The starting design is a 115-residue nanobody (VHH) set against a mostly helical face of a DUF3783 domain-containing protein from Clostridium. All structures and outcomes here are computed and may not reflect real binding.

Target: MENKSQVLIYGFTNDEISQIKETFNESKIPSILTLSESMAKMKINDIMEGKENLTDDTKLPDEKLVLFNNVSDKKIEKVIPAVIKISNKKPIFAVVTPVSINWSLKYLIEHMIDERSWYLKNNKK

Starting nanobody: QVQLVESGGALVQPGGSLRLSCAASGFTSDIDLMRWYRQAPGKEREWVAGMFEVLYRTSYEDSVKGRFTISRDDARNTVYLQMNSLKPEDTAVYYCNVYDDGDYWGQGTQVTVSS

Backbone model:
Amino acid sequence: MENKSQVLIYGFTNDEISQIKETFNESKIPSILTLSESMAKMKINDIMEGKENLTDDTKLPDEKLVLFNNVSDKKIEKVIPAVIKISNKKPIFAVVTPVSINWSLKYLIEHMIDERSWYLKNNKK
Amino acid sequence: QVQLVESGGALVQPGGSLRLSCAASGFTSDIDLMRWYRQAPGKEREWVAGMFEVLYRTSYEDSVKGRFTISRDDARNTVYLQMNSLKPEDTAVYYCNVYDDGDYWGQGTQVTVSS
């Protein structure tokens, strides 16, 4: 498991990214990594290690992502409301696990979309 | 609009158990966070437990892990905090919090753990 504490973000505007960075600094989040669509085929592990395997032929879903790696639950509970307030569209939130660290960015986002759909179905209104 | 009413606070002996309830009006299944906080006299309010709906998981402050459980009854629009193995340091006013485009707070319920 990667021990480095960091948050990976995708799909935010430059203005939103600036506000998020200020919020994370106040919450003492030590590292923020901005993801791009060119990283779609890269494993989460490789992205966090700073490796490059960029592509221009792979589309990502039109979603915003906030991905926590080794961030305490106390910090996460403060950060989630702050990011939602900044963003005009509710982001997908997730944590890196021993399983998901080996997923590509594209697969992770698609998996989270499926998980959201399953959750909404089972939470009947 | 969301309104929250906590109940279930009581005086209990060390080692005892207690279940707090938080009844919500206007409560929806699309709530982003449901949390319990507590505040002891002369101390700052501290986070105790959270149901992070946007992460599909529950989480706990280290000192209550294994003793406290947060849960939700969607049919009754009620959030619970089951507190087991209570200790004197758990004495506090317990507050329910819901985040849904803003924080909503209840008025609190007193828990006292004393022999």
């Amino acid at each position: 498991m990667e021990n480095k504490s960091q948050v990976l973000i995708y799909g935010f505007t430059n203005d939103e990214i600036s506000q998020i960075k200020e919020t994370f600094n106040e919450s003492k989040i030590p590292s923020i990594l901005t993801l791009s669509e060119s990283m779609a085929k890269m494993k989460i592990n490789d992205i966090m290690e700073g490796k490059e395997n960029l592509t221009d032929d792979t589309k990502l879903p039109d979603e915003k992502l906030v991905l926590f790696n080794n961030v305490s639950d106390k910090k996460i509970e403060k950060v989630i409301p702050a990011v939602i307030k900044i963003s005009n569209k509710k982001p997908i939130f997730a944590v890196v696990t021993p399983v998901s660290i080996n997923w590509s960015l594209k697969y992770l986002i698609e998996h989270m979309i499926d998980e959201r759909s399953w959750y909404l179905k089972n939470n009947k209104k | 609009q969301v309104q929250l009413v906590e109940s279930g606070g009581a005086l209990v002996q060390p080692g005892g158990s207690l279940r707090l309830s938080c009844a919500a009006s206007g409560f929806t299944s699309d709530i982003d966070l449901m949390r319990w906080y507590r505040q002891a006299p002369g101390k700052e309010r501290e986070w105790v437990a959270g149901m992070f709906e946007v992460l599909y998981r529950t989480s706990y402050e280290d000192s209550v892990k294994g003793r406290f459980t947060i849960s939700r009854d969607d049919a009754r629009n009620t959030v619970y905090l089951q507190m087991n193995s209570l200790k004197p340091e758990d004495t506090a006013v317990y507050y329910c919090n819901v985040y849904d485009d803003g924080d909503y707070w209840g008025q609190g319920t007193q828990v006292t753990v004393s022999s």

Numbering is sequential along each chain, with no antibody scheme. The binder's CDR1 and CDR3 rest on the target helix carrying I80, P81 and I84, while CDR2 reaches from target D73 across the F93 strand to Y119. In the framework, binder Y37 hydrogen-bonds to target E77, and W47 lies against D73, K74 and E77.

## Round 1: Y99F, G102D

In CDR3, Y99 packs against target P81 and I84, while G102 has no steady contact. Together, these substitutions are predicted to favor binding strongly, and the variant becomes the running best. F99 adds target K85 to its contacts, and binder D102 and D103 both form salt bridges with that lysine. Either the charge pairing or the less polar ring could be responsible.

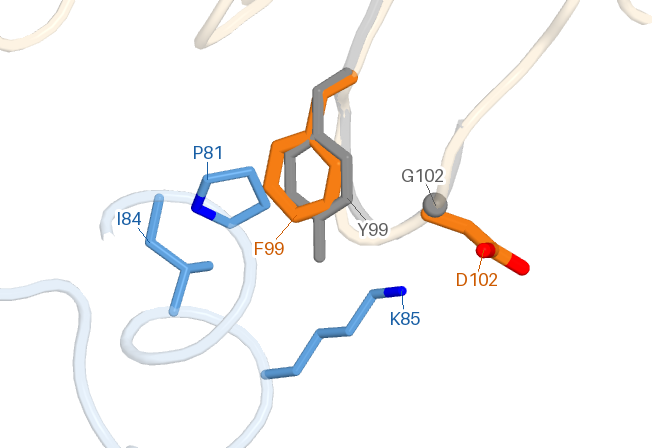
Y99F and G102D by target P81, I84 and K85, with old side chains gray, new ones orange and target residues blue. In every panel, a dashed line is a polar contact in that particular model; the text goes by what most predictions agree on, which may be fewer bonds.

## Round 2: I31P, D32L, V54F, Y56G

Binder I31 has no steady contact, D32 touches target I84 and pairs with K90, V54 meets I80 and F93, and Y56 meets E115 and Y119. This variant should bind far less avidly than the running best. It has no reliable pose, so no single change can be blamed.

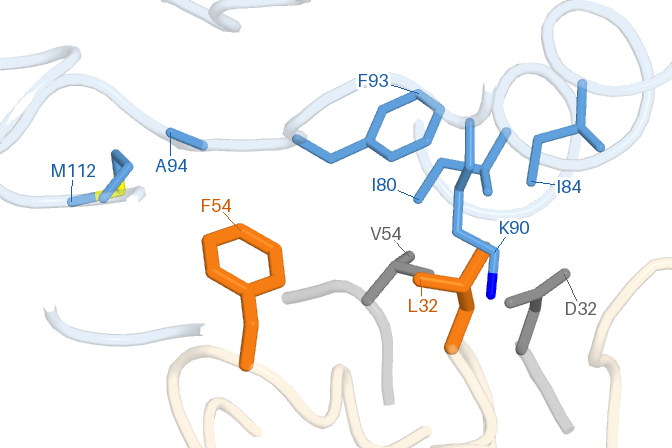
D32L and V54F near target I80, I84, K90 and F93.

## Round 3: L55W

L55, in CDR2, packs against target I80, F93 and A94. Binding-wise, L55W is predicted to be severely impaired. The tryptophan hydrogen-bonds to the F93 backbone and touches F93 and V95, but leaves I80 and A94. Binder D32, R35 and Y56 also lose packing, suggesting that its bulk shifts the nanobody.

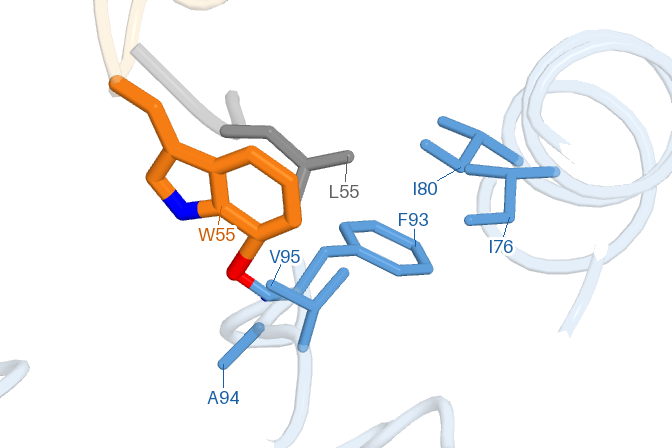
L55W among target I80, F93, A94 and V95.

## Round 4: F99W

Binder F99 lies against target P81, I84 and K85. The predicted binding outlook for F99W is strongly negative. Tryptophan keeps all three partners, but binder D102 loses its salt bridge, and D32 and Y56 lose packing. The larger ring may fit only by displacing other contacts.

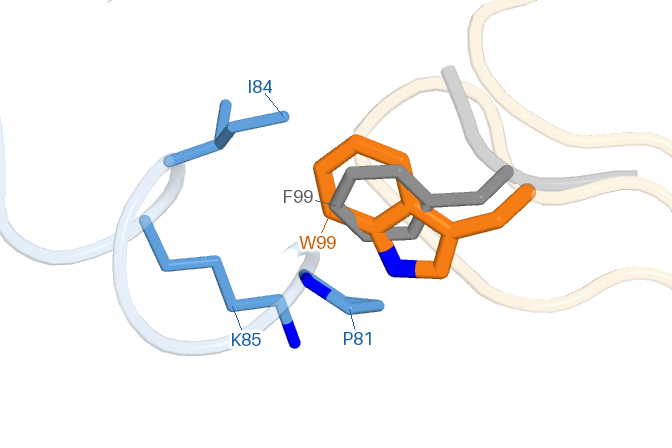
F99W beside target P81, I84 and K85.

## Round 5: D32N, L33R

In CDR1, D32 contacts target I84 and K90, and L33 covers I80 and P81. The double change sharply decreases predicted affinity, and no dependable pose emerges. Placing arginine on a nonpolar patch while removing the charge that pairs with K90 is a plausible cause.

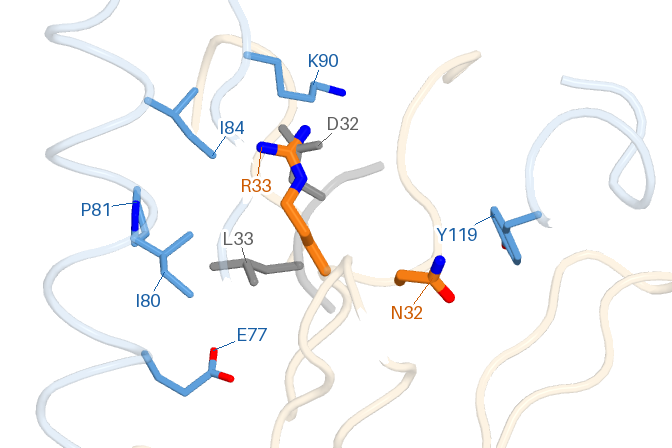
D32N and L33R near target I80, P81, I84 and K90.

## Round 6: D32L

Binder D32 touches target I84 and forms a salt bridge with K90. The D32L variant's affinity is estimated to be lower than that of the running best. Leucine touches only K90 and cannot pair with its charge, which probably explains the drop. Binder D102 also loses its bridge to K85.

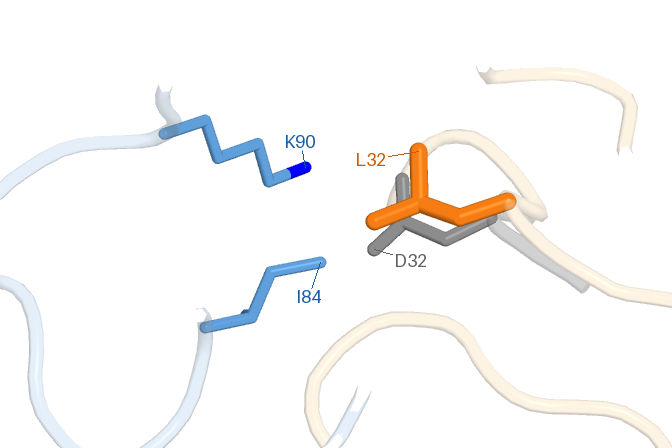
D32L beside target I84 and K90.

## Round 7: D32Q, E53V, Y56F, F99H

Binder D32 pairs with target K90, E53 hydrogen-bonds to Y119, Y56 meets E115 and Y119, and F99 covers P81, I84 and K85. These substitutions are expected to disfavor binding heavily. The variant cannot be placed with confidence, so the cost of each is unknown.

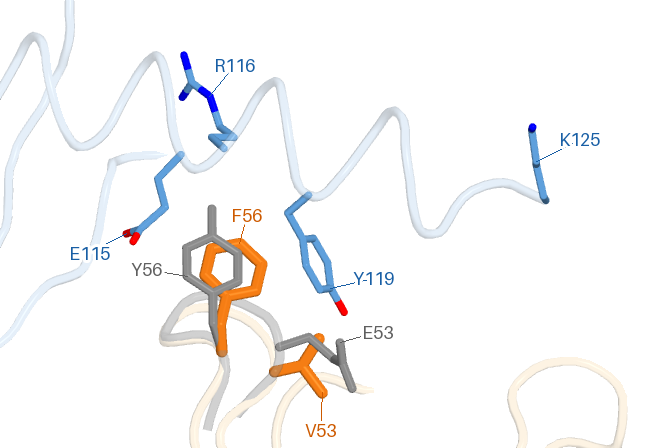
E53V and Y56F near target E115, R116 and Y119.

## Round 8: L33S, R35K, F52W, E53Q

Binder L33 covers target I80 and P81, and R35 engages E77 through packing, a salt bridge and a hydrogen bond to its backbone. F52 meets I76 and E77, and E53 bonds to Y119. This variant should bind much less avidly than the running best. Its pose is uncertain, leaving no contacts to explain the loss.

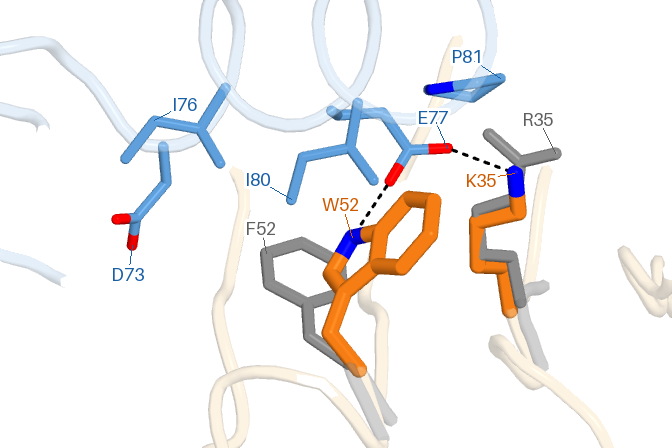
R35K and F52W near target D73, I76, E77 and I80.

## Round 9: D30A, F99L

Binder D30 only grazes target L120, whereas F99 packs against P81, I84 and K85. Predicted binding is badly impaired. A30 brushes K90, L99 retains only P81, and both CDR3 salt bridges to K85 disappear. Leucine is probably too small to span this site, although D30A may contribute.

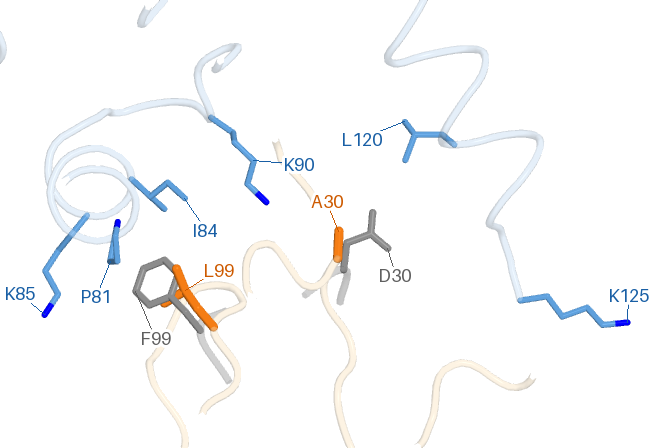
D30A and F99L with target P81, I84, K85, K90 and L120.

## Round 10: R35P

Binder R35 holds target E77 by both side chain and backbone. The computed outlook for R35P is strongly negative, with no credible pose. Proline cannot make those polar bonds, and its constrained backbone may also distort the strand leaving CDR1.

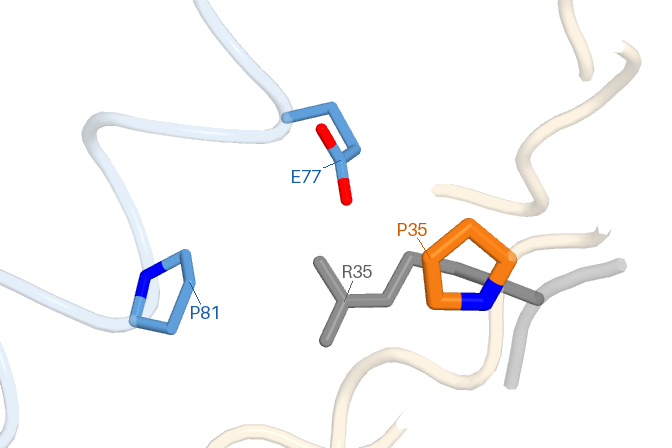
R35P near target E77 and P81.

## Round 11: S59G

S59, in CDR2, touches and hydrogen-bonds to target D73. S59G increases predicted affinity and is carried into the running best. Glycine hardly contacts D73, but the backbone of binder Y60 now bonds to it, and L55 gains target F68 and V95. Binder R57 and D102 lose their salt bridges. Removing the side chain may let CDR2 settle closer.

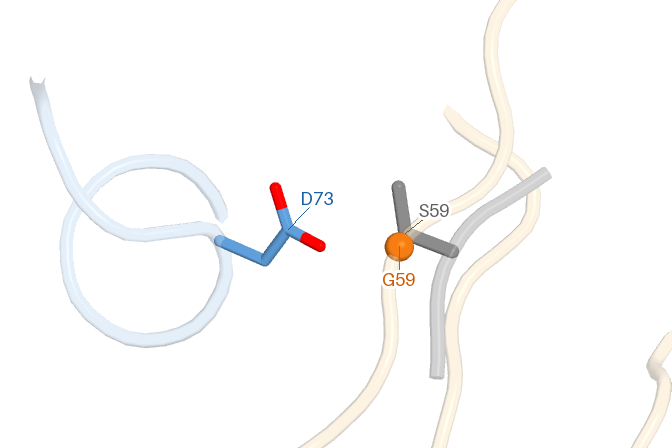
S59G beside target D73.

## Round 12: D32N, R35L, Y56F, F99L

Binder D32 and R35 form salt bridges with target K90 and E77, Y56 meets E115 and Y119, and F99 covers P81, I84 and K85. This variant's affinity is estimated to fall below that of the running best. F56 keeps its partners, but N32 offers K90 only a hydrogen bond, L35 merely packs against E77, and L99 again reaches only P81. Lost charge pairing and reduced CDR3 packing may both matter.

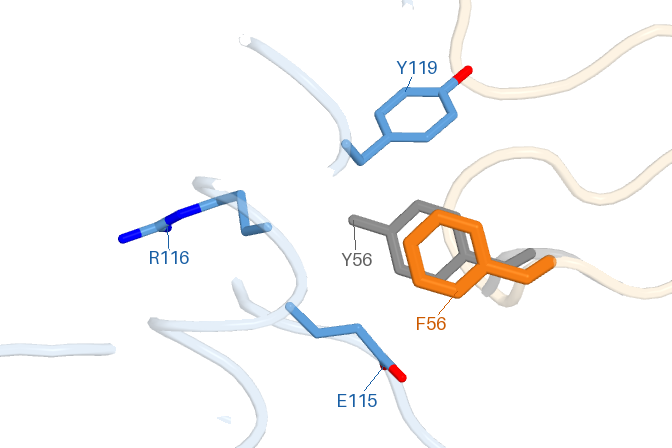
Y56F beside target E115, R116 and Y119.

## Round 13: D32L

With G59 in place, binder D32 still contacts target I84 and K90. D32L is again predicted to disfavor binding. Leucine gives up I84 and the salt bridge, and binder L55 loses target F68, although R57 regains D73. The repeat suggests that K90 prefers an acidic partner.

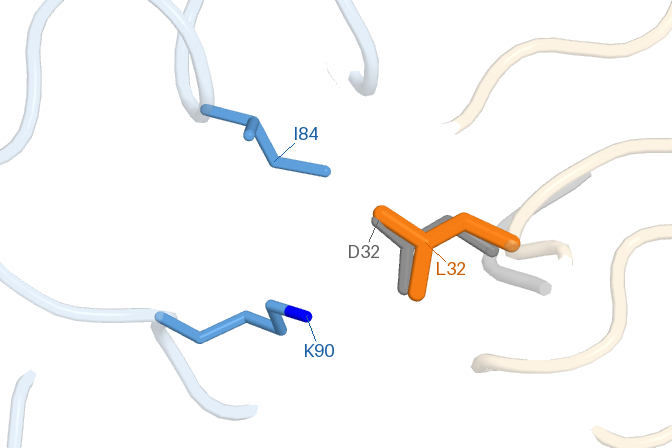
D32L next to target I84 and K90.

## Round 14: D32L, F52H, F99H, D101L

Binder D32 pairs with target K90, F52 meets I76 and E77, F99 covers P81, I84 and K85, and D101 skims I84 and K85. This variant should bind far more weakly than the running best. No convincing pose is found. D32L is already unfavorable alone, and the more polar histidines may add to the cost.

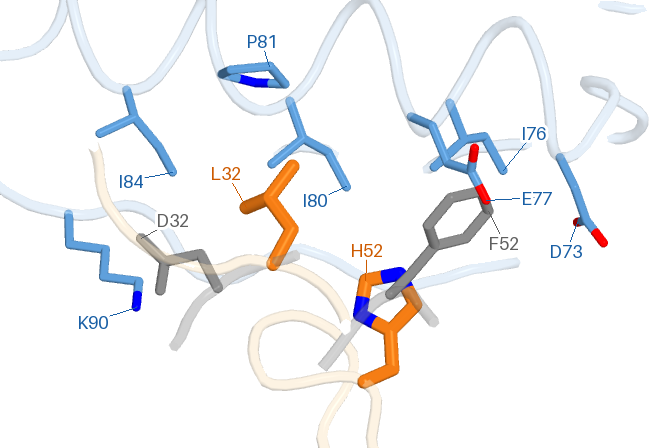
D32L and F52H near target I76, E77, I84 and K90.

## Round 15: G50S

G50, in CDR2, makes no steady target contact. Predicted binding is essentially unchanged by G50S, and the running best stands. Serine just brushes target E77, so there appears to be room for it. Binder E61 gains a salt bridge to K74, while Y56 loses E115.

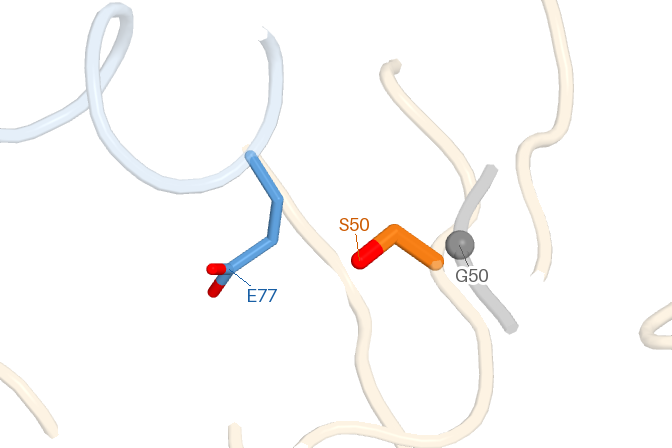
G50S near target E77.

## Round 16: R35Q, G50S, F52W, D100S

Binder R35 pairs with target E77, F52 packs against I76 and E77, and neither G50 nor D100 has a steady contact. The predicted outlook is positive, and this variant becomes the running best. W52 adds target D73 and I80, Q35 and S50 only graze E77, S100 stays clear, and F99 loses P81. Broader packing by tryptophan may outweigh the lost salt bridge, but it is not tested alone and also appears in the unfavorable round 8 variant.

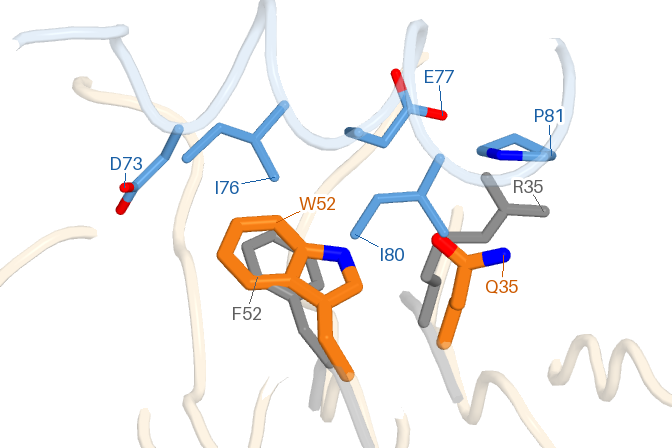
R35Q and F52W near target D73, I76, E77 and I80.

## What the target wants

The best design overall carries R35Q, G50S, F52W, S59G, Y99F, D100S and G102D. It has a confidently modelled interface and is predicted to bind far better than the start.

Final nanobody: QVQLVESGGALVQPGGSLRLSCAASGFTSDIDLMQWYRQAPGKEREWVASMWEVLYRTGYEDSVKGRFTISRDDARNTVYLQMNSLKPEDTAVYYCNVFSDDDYWGQGTQVTVSS

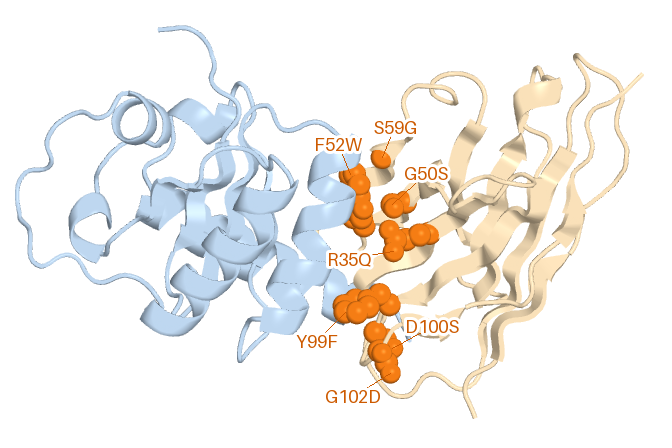
The final complex, with the target pale blue, the binder pale orange and side chains that differ from the start as orange spheres.

The predictions favor nonpolar cover for target I76, I80, I84 and the F93 strand, supplied by binder L33, W52, V54, L55 and F99. Size matters: leucine suits position 55 and phenylalanine suits 99, while tryptophan at either is strongly disfavored. Variants with leucine or histidine at 99 also fare worse, though always alongside other changes.

Around this core, the predictions favor acids facing the target's lysines, with binder D32 at K90 and D103 at K85. D102 is retained, but its salt bridge does not persist. Glycine is preferred to serine at 59, where the neighboring Y60 backbone and framework K65 engage target D73. Binder Y37 and W47 hold target E77, and E53 and Y56 hold Y119, though none is tested alone. Position 35 can give up arginine for glutamine in the final combination. The other clear changes to avoid are proline at 35 and leucine in place of the acid at 32.